# Variants of a minibinder against a Snodgrassella DUF2513 protein

The target is a DUF2513 domain-containing protein from Snodgrassella.

Target sequence: MQLDRTLQYQILTELTNCFPNPSSQEFFDQLVTQYSLDHVLGNLIYLDGHGLIRLKIDQGFNYKEILWTLTEPTVKAFDFLADDGGLAAILQTETEKPNNK

Starting binder: SEDDEDLEGFPIEMQFKLKRLRALIRWSVKRMFIQNGLDASPAAVRAKSKIVMSQLLAAVRKGGAEDYDSILDAYIRIMAQQ

Folding the sequences together gives this model.
């Protein structure tokens, strides 16, 4: 599995646009059709590992199922997509004076 | 809507998580009906999904489940019985 930045952007955009409501199962089924399950799963695990989403998986001895409608973006996903420094940008504007570097 | 009225007694953050479980229930019921060759029309799926959702809400209220992991455990238990 390779990292797919286009797929990751699609996922983050969908989850943040729907929040606080769930993204639809139909959206996820279409992603799986377009990219394959293994490709989508690998990129979801990557996003979860970086704390951009809270991925929900139901798994047991011989099964693994992605619980898509329970999967949520985190504040880091919103900050990443805004591309403005997030909370630090807000604090820097209100509290920081020009730096004497 | 009428389904959202069933959620009004919960904290707002919990209401959004319960909406996520409601969506999961509808998908799981539809999938179960299709896999078993049953009528998977929207009306049939909605009717069964309301029963399952009512069981979940009753279990959450009775058990005093206040965190998402406890509610997810209740969901898993109820779905295993379907």
């Amino acid at each position: 599995m390779q990292l797919d930045r286009t797929l990751q952007y699609q996922i983050l955009t969908e989850l943040t646009n729907c929040f606080p409501n769930p993204s639809s199962q139909e959206f996820f089924d279409q992603l799986v059709t377009q990219y394959s399950l293994d490709h989508v799963l690998g990129n979801l695990i990557y996003l979860d590992g970086h704390g951009l989403i809270r991925l929900k998986i139901d798994q047991g001895f011989n099964y693994k199922e992605i619980l898509w409608t329970l999967t949520e973006p985190t504040v880091k996903a919103f900050d990443f997509l805004a591309d403005d420094g997030g909370l630090a940008a807000i604090l820097q504007t209100e509290t920081e004076k020009p730096n004497n570097k | 809507s009428e389904d959202d009225e069933d959620l009004e007694g919960f904290p707002i953050e919990m209401q959004f998580k319960l909406k996520r479980l409601r969506a999961l229930i509808r998908w799981s019921v539809k999938r179960m009906f299709i896999q078993n060759g049953l009528d998977a029309s929207p009306a049939a799926v909605r009717a069964k999904s309301k029963i399952v959702m009512s069981q979940l809400l009753a279990a959450v209220r009775k058990g005093g489940a206040e965190d998402y992991d406890s509610i997810l455990d209740a969901y898993i238990r109820i779905m295993a019985q379907q």

All structures and binding changes here come from computational prediction, and none is measured.

## Binder helix 2 and the target's P20 loop

The first mutant changes F to Y at position 16 of the binder, where the phenylalanine on helix 2 rests against target P20. The replacement is predicted to be tolerated, and the starting design remains the parent. Y16 keeps the P20 contact and also reaches target N21. The ring probably does the useful work, with the hydroxyl adding little.

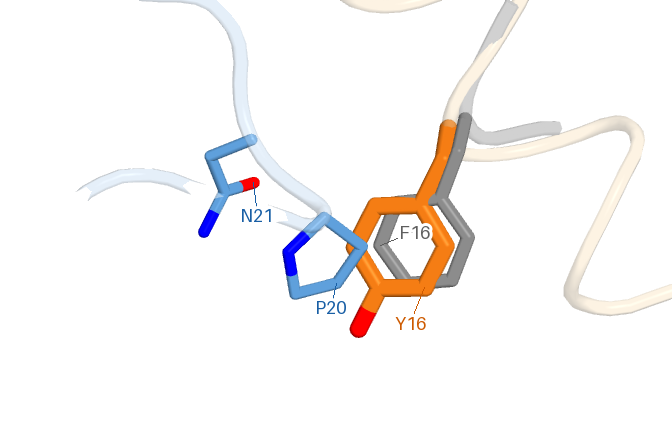
F to Y at position 16, with the old side chain in gray, the new one in orange and target P20 and N21 in blue. The close-ups each come from a single predicted structure, whose polar contacts are dashed; only those that persist from model to model count as bonds in the text.

Next is R to K at position 26, a helix 2 site with no stable contact to the target. Predicted binding is essentially unchanged, so the parent stays. The lysine finds no lasting partner either, consistent with one positive side chain replacing another outside the interface.

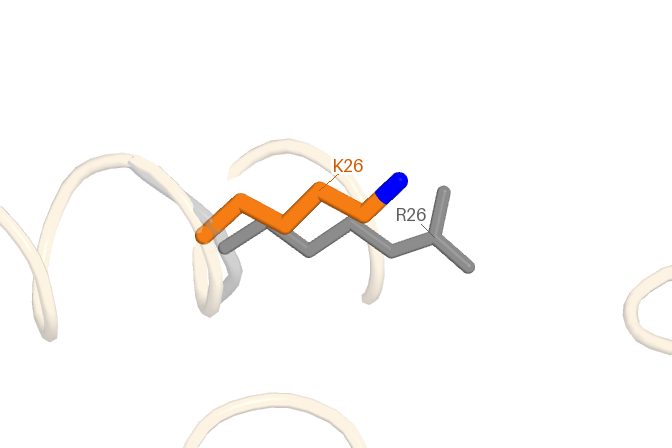
R to K at position 26, with no target residue near enough to be drawn.

## Around target T69 and L70

Binder L21, on helix 2, lies against target L70. With L to G at position 21, the mutant scores far below the parent and has no reliably placed complex. Glycine removes the hydrophobic side chain and tends to loosen a helix, and either effect could account for the loss.

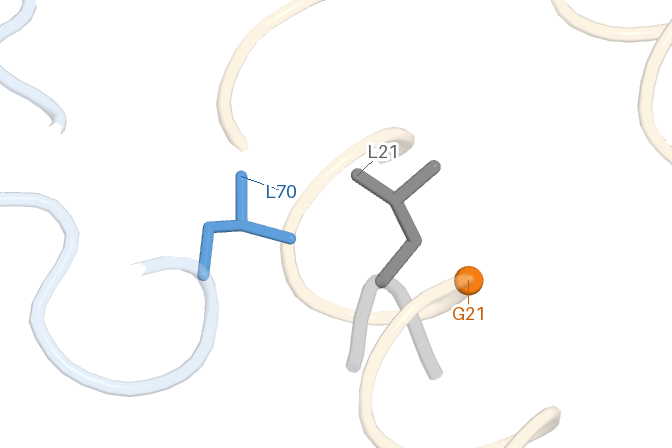
L to G at position 21, beside target L70.

R to H at position 20 alters a helix 2 arginine that hydrogen bonds to the backbone of target P20, N21, T69 and T71. It also lies against target P22, T69, L70 and E72, forms a salt bridge with E72, and bonds to T69 through its own backbone. The predicted effect is strongly negative, and the binder's placement becomes uncertain. Histidine, shorter and mostly neutral, probably cannot span this network.

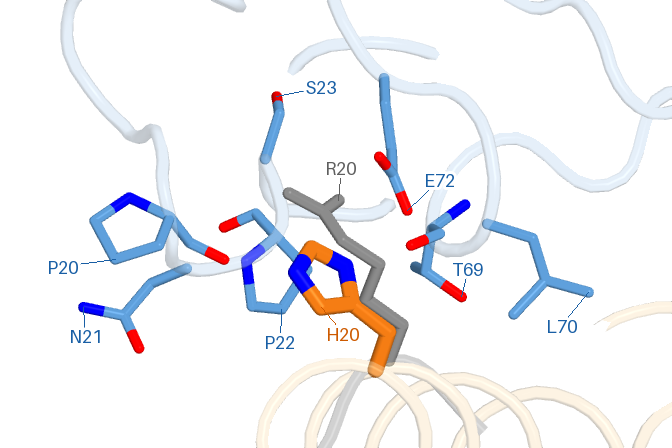
R to H at position 20, overlaid on the parent's pose, with target P20, N21, P22, S23, T69, L70 and E72.

On binder helix 4, Y68 sits against target K56 and L70. Changing Y to I at position 68 is predicted to be severely damaging. No dependable binding pose emerges, perhaps because a short, branched side chain cannot cover the surface that the flat ring does.

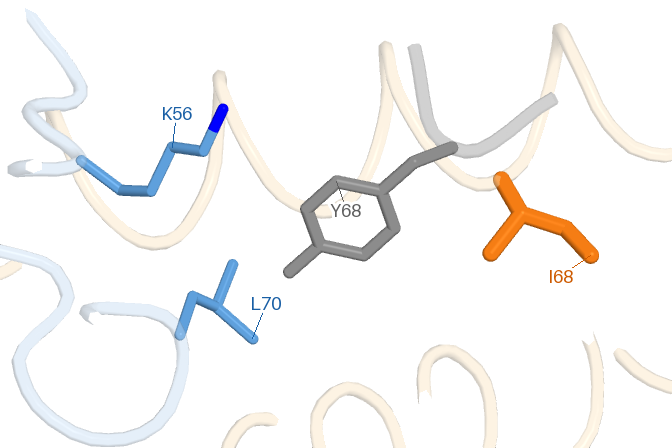
Y to I at position 68, overlaid on the parent's pose, with target K56 and L70.

## Facing target Q25 and E65

W to H at position 27 replaces a helix 2 tryptophan that touches target Q25 and E65. This mutant comes out ahead in the prediction and becomes the parent. H27 retains only the Q25 contact. A smaller, more polar ring may suit this polar patch better than the bulky indole.

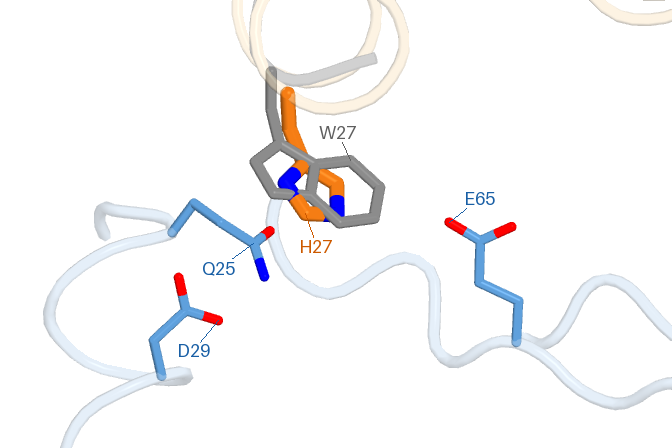
W to H at position 27, with target Q25, D29 and E65.

At the same site, H to F at position 27 exchanges the ring that meets target Q25. Predicted binding is reduced, so H27 is kept. F27 still touches Q25, and binder Y68 picks up contacts with target K56 and L70, so contacts alone do not explain the drop. With both tryptophan and phenylalanine behind histidine, polarity is a plausible advantage here.

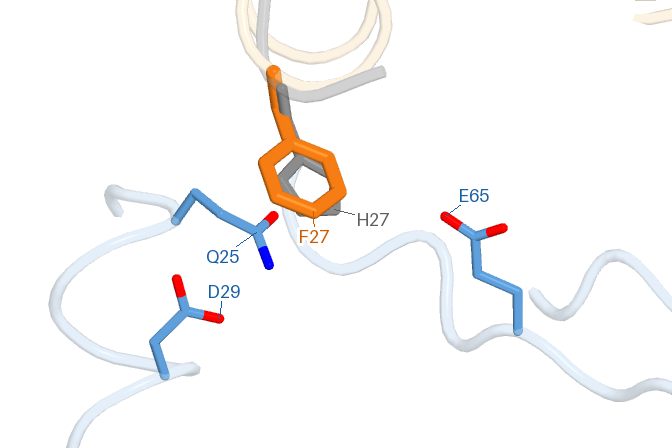
H to F at position 27, with target Q25, D29 and E65.

## The target loops at P20 to P22 and E72

Binder K19, on helix 2, only grazes target N21 and P22. The mutant with K to L at position 19 falls far behind in the prediction. Leucine grazes the same residues, leaving no clear explanation in the contacts. The lysine's charge or its compatibility with water may matter.

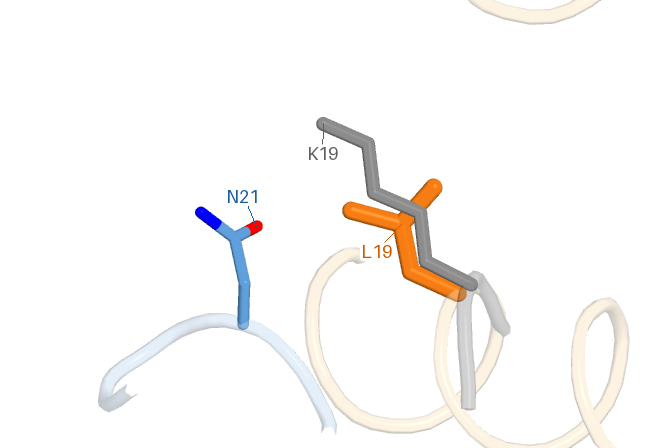
K to L at position 19, near target N21.

K to Q at position 17 replaces a helix 2 lysine that forms a salt bridge with target E72. It scores far below the parent. Q17 makes a hydrogen bond to E72 instead, and binder R20 loses its bond to the backbone of target T71. The cost may come from the missing charge, the disturbance at R20, or both.

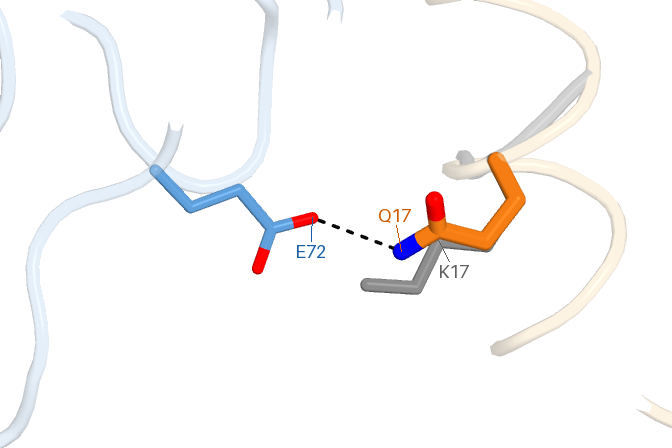
K to Q at position 17, with target E72.

F to H at position 16 changes the ring that rests on target P20. Predicted binding is sharply reduced, although H16 still touches the proline. Since tyrosine is tolerated here, the likely preference is for a larger, more hydrophobic aromatic face, a common partner for a proline ring.

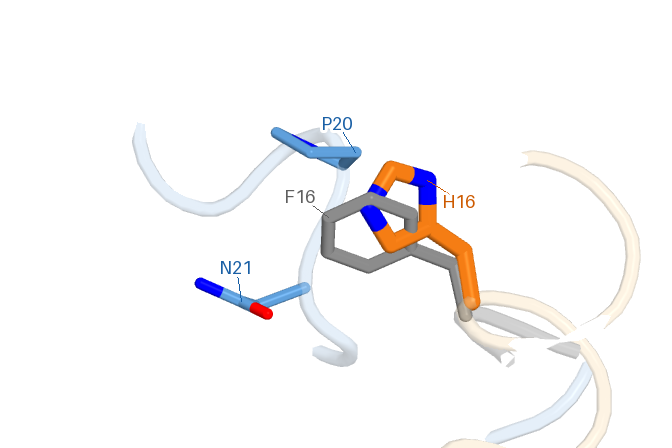
F to H at position 16, with target P20 and N21.

## Along binder helix 4

The next replacement is I to K at position 76, where the isoleucine has no consistent contact with the target. It is predicted to be advantageous, and K76 joins H27 in the parent. The lysine forms a salt bridge with D58 on a target strand. Its length and charge probably let it engage an acidic group that isoleucine cannot use.

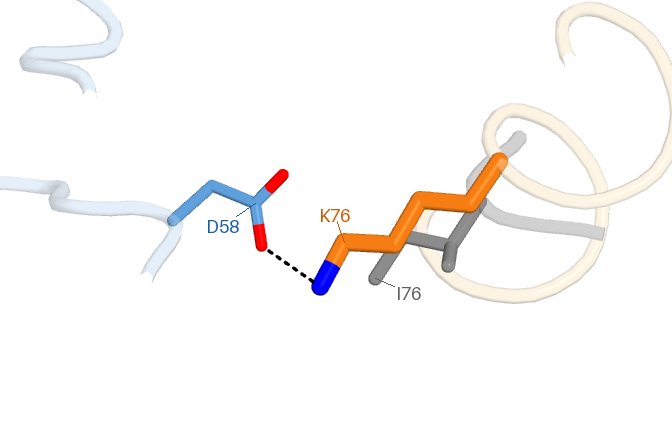
I to K at position 76, with target D58.

## The middle of binder helix 2

R to V at position 20 replaces the arginine that bonds to the target backbone and pairs with target E72. The prediction puts this mutant far behind, without a trustworthy pose. Valine has neither charge nor side-chain hydrogen bond donors. Together with the histidine result, this suggests that the site depends on arginine's reach and its guanidinium group.

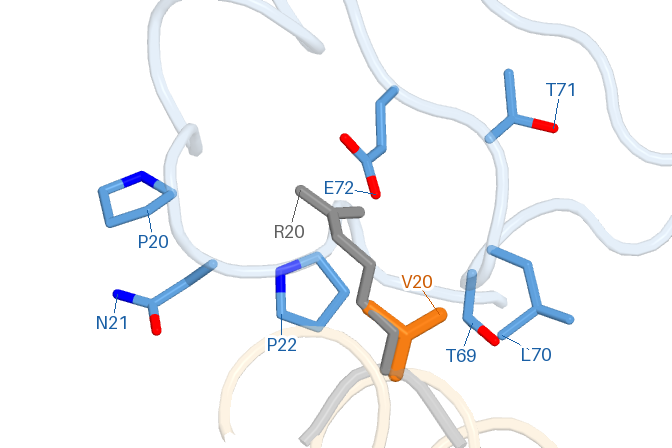
R to V at position 20, overlaid on the parent's pose, with target P20, N21, P22, T69, L70, T71 and E72.

With K to Y at position 19, a ring takes the place of the lysine that brushes target N21 and P22. The predicted effect is strongly negative. Y19 brushes only P22, and binder R20 loses its hydrogen bond to the backbone of target T71. The ring may disturb its neighbor, though loss of charge is what this mutant shares with the leucine one.

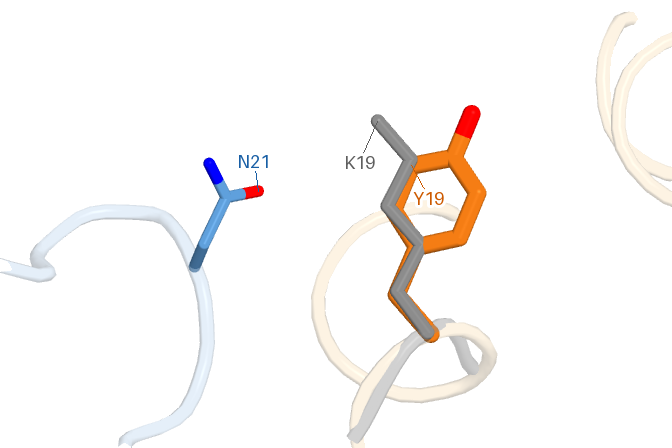
K to Y at position 19, near target N21.

R to H at position 26 returns to the arginine without a regular target partner. The mutant scores about level with the parent and is not carried forward. H26 also makes no lasting contact, which suggests that a full positive charge is unnecessary here.

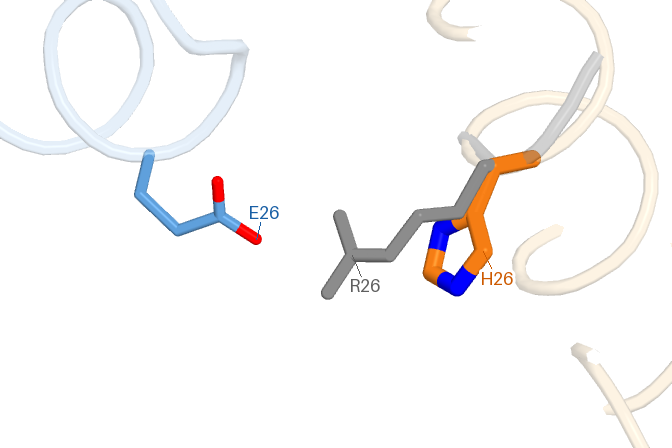
R to H at position 26, with target E26.

Binder A23 sits against target T69. Changing A to L at position 23 is predicted to be highly damaging. L23 touches target P22 as well as T69, so added contact does not guarantee a better outcome. The space probably suits a methyl group, and leucine may crowd the helix's close approach to the target.

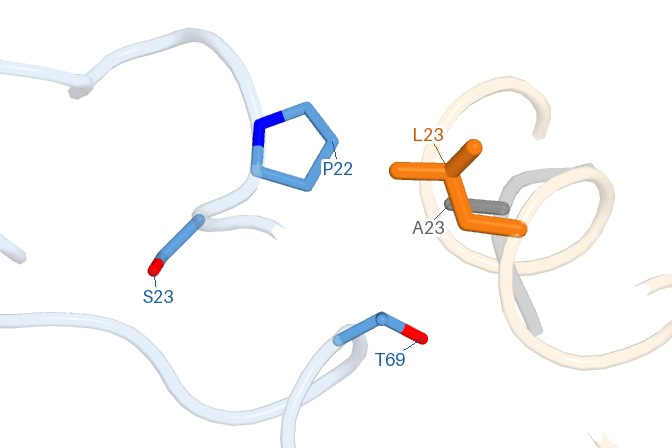
A to L at position 23, with target P22, S23 and T69.

R to K at position 26 comes up again, now in the parent carrying H27 and K76, where the arginine still lacks a stable target contact. The predicted effect is neutral, and R26 stays. As before, the lysine does not engage the target consistently.

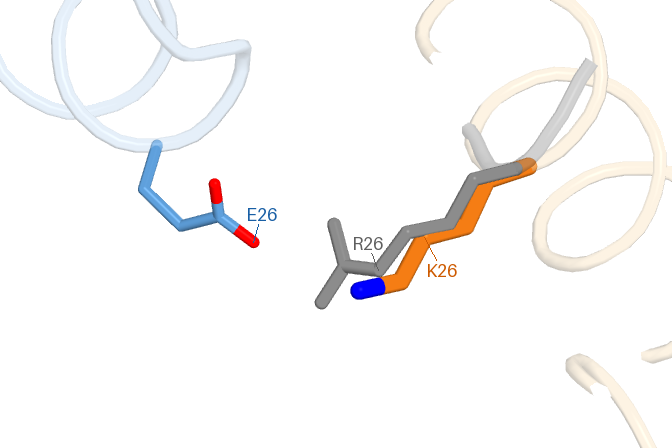
R to K at position 26, with target E26.

R to A at position 26 trims the same unpartnered side chain to a methyl group. This is predicted to be tolerated, and the parent is retained. A26 has no persistent contact either. With lysine, histidine and alanine all comparable to arginine, this side chain appears to contribute little.

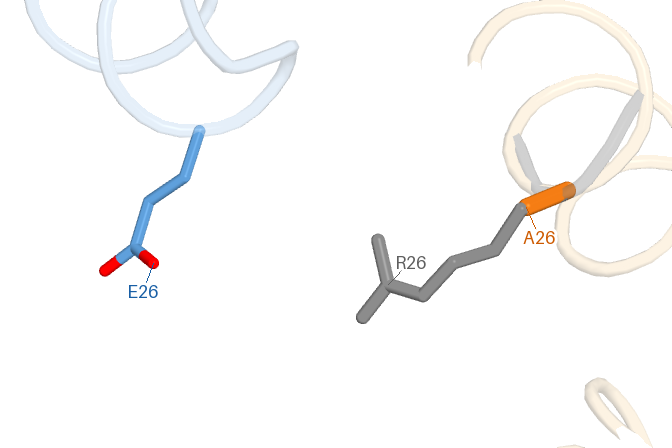
R to A at position 26, with target E26.

Another mutant carries K to F at position 19, where the lysine lightly touches target N21 and P22. It scores far below the parent, and its placement on the target is unresolved. Leucine, tyrosine and phenylalanine all trade a flexible, charged side chain for a more hydrophobic one. That trade is the likely problem, though the contacts do not show why.

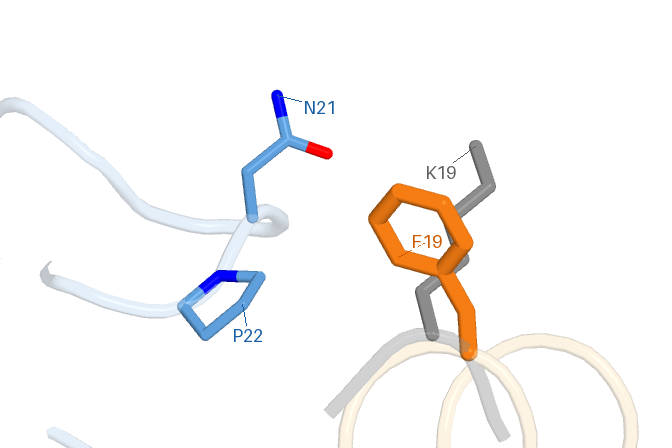
K to F at position 19, with target N21 and P22.

L to F at position 21 replaces the leucine lying against target L70. Predicted binding is improved, and the mutant becomes the parent. F21 keeps the L70 contact, while binder Y68 now touches target E72 and hydrogen bonds to it. Meanwhile, binder K17 loses its salt bridge to E72, and binder L24 loses contact with target L67. The larger ring may fill the space beside L70 better and shift its neighbors, a reading that also fits the poor result with glycine.

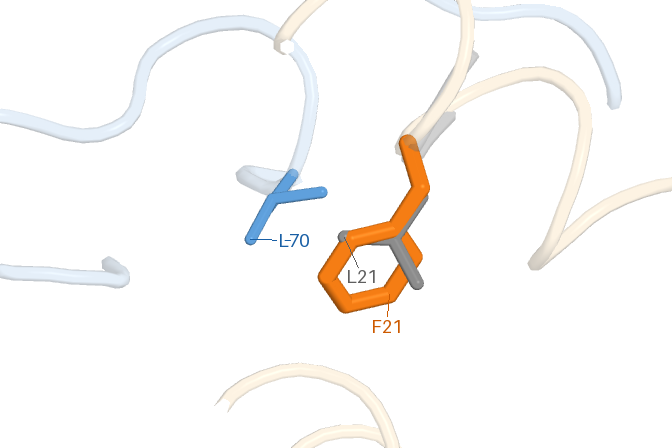
L to F at position 21, beside target L70.

## The whole interface

The best design of the series combines L to F at position 21, W to H at position 27 and I to K at position 76. It scores far above the starting binder, and its interface is predicted with confidence.

Final binder: SEDDEDLEGFPIEMQFKLKRFRALIRHSVKRMFIQNGLDASPAAVRAKSKIVMSQLLAAVRKGGAEDYDSILDAYKRIMAQQ

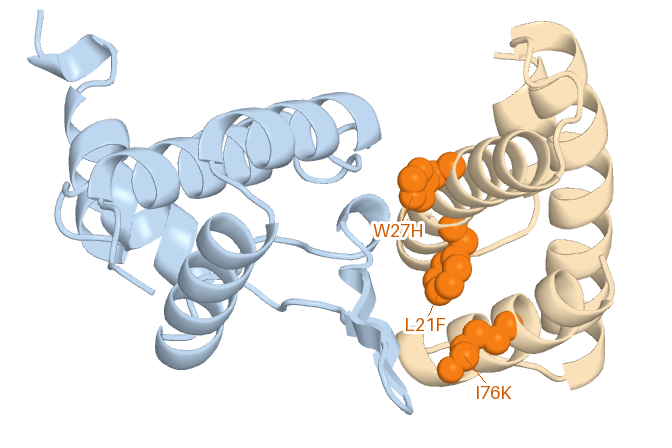
The final complex, with the target in pale blue, the binder in pale orange and the side chains that differ from the start as orange spheres.

The predictions favor a binder built around arginine at position 20, which links the backbone of the target's P20 loop to that of T69 and T71 and pairs with target E72. Around it they favor hydrophobic side chains of suitable size: phenylalanine or tyrosine at position 16 against target P20, phenylalanine at 21 against target L70, and a small alanine at 23 against target T69. Binder L24 also meets target L70, and binder R31 pairs with target E65, but neither is varied here.

Toward the edges, the preferred side chains match the target's polar groups. These are histidine at binder position 27 beside target Q25, lysine at 76 opposite target D58, and tyrosine at 68 against target K56 and E72. Lysine is also preferred at binder positions 17 and 19, although K19 makes little direct contact and the K17 salt bridge is absent from the final design. Position 26 accepts every replacement tried.

The predictions argue against shortening binder R20, enlarging A23 to leucine, or placing glycine at 21 or isoleucine at 68. They also disfavor histidine at 16, glutamine at 17, and large hydrophobic side chains at 19 or 27. The same exchange can go either way: histidine scores above phenylalanine beside the target's polar Q25, and far below it against the nonpolar ring of P20.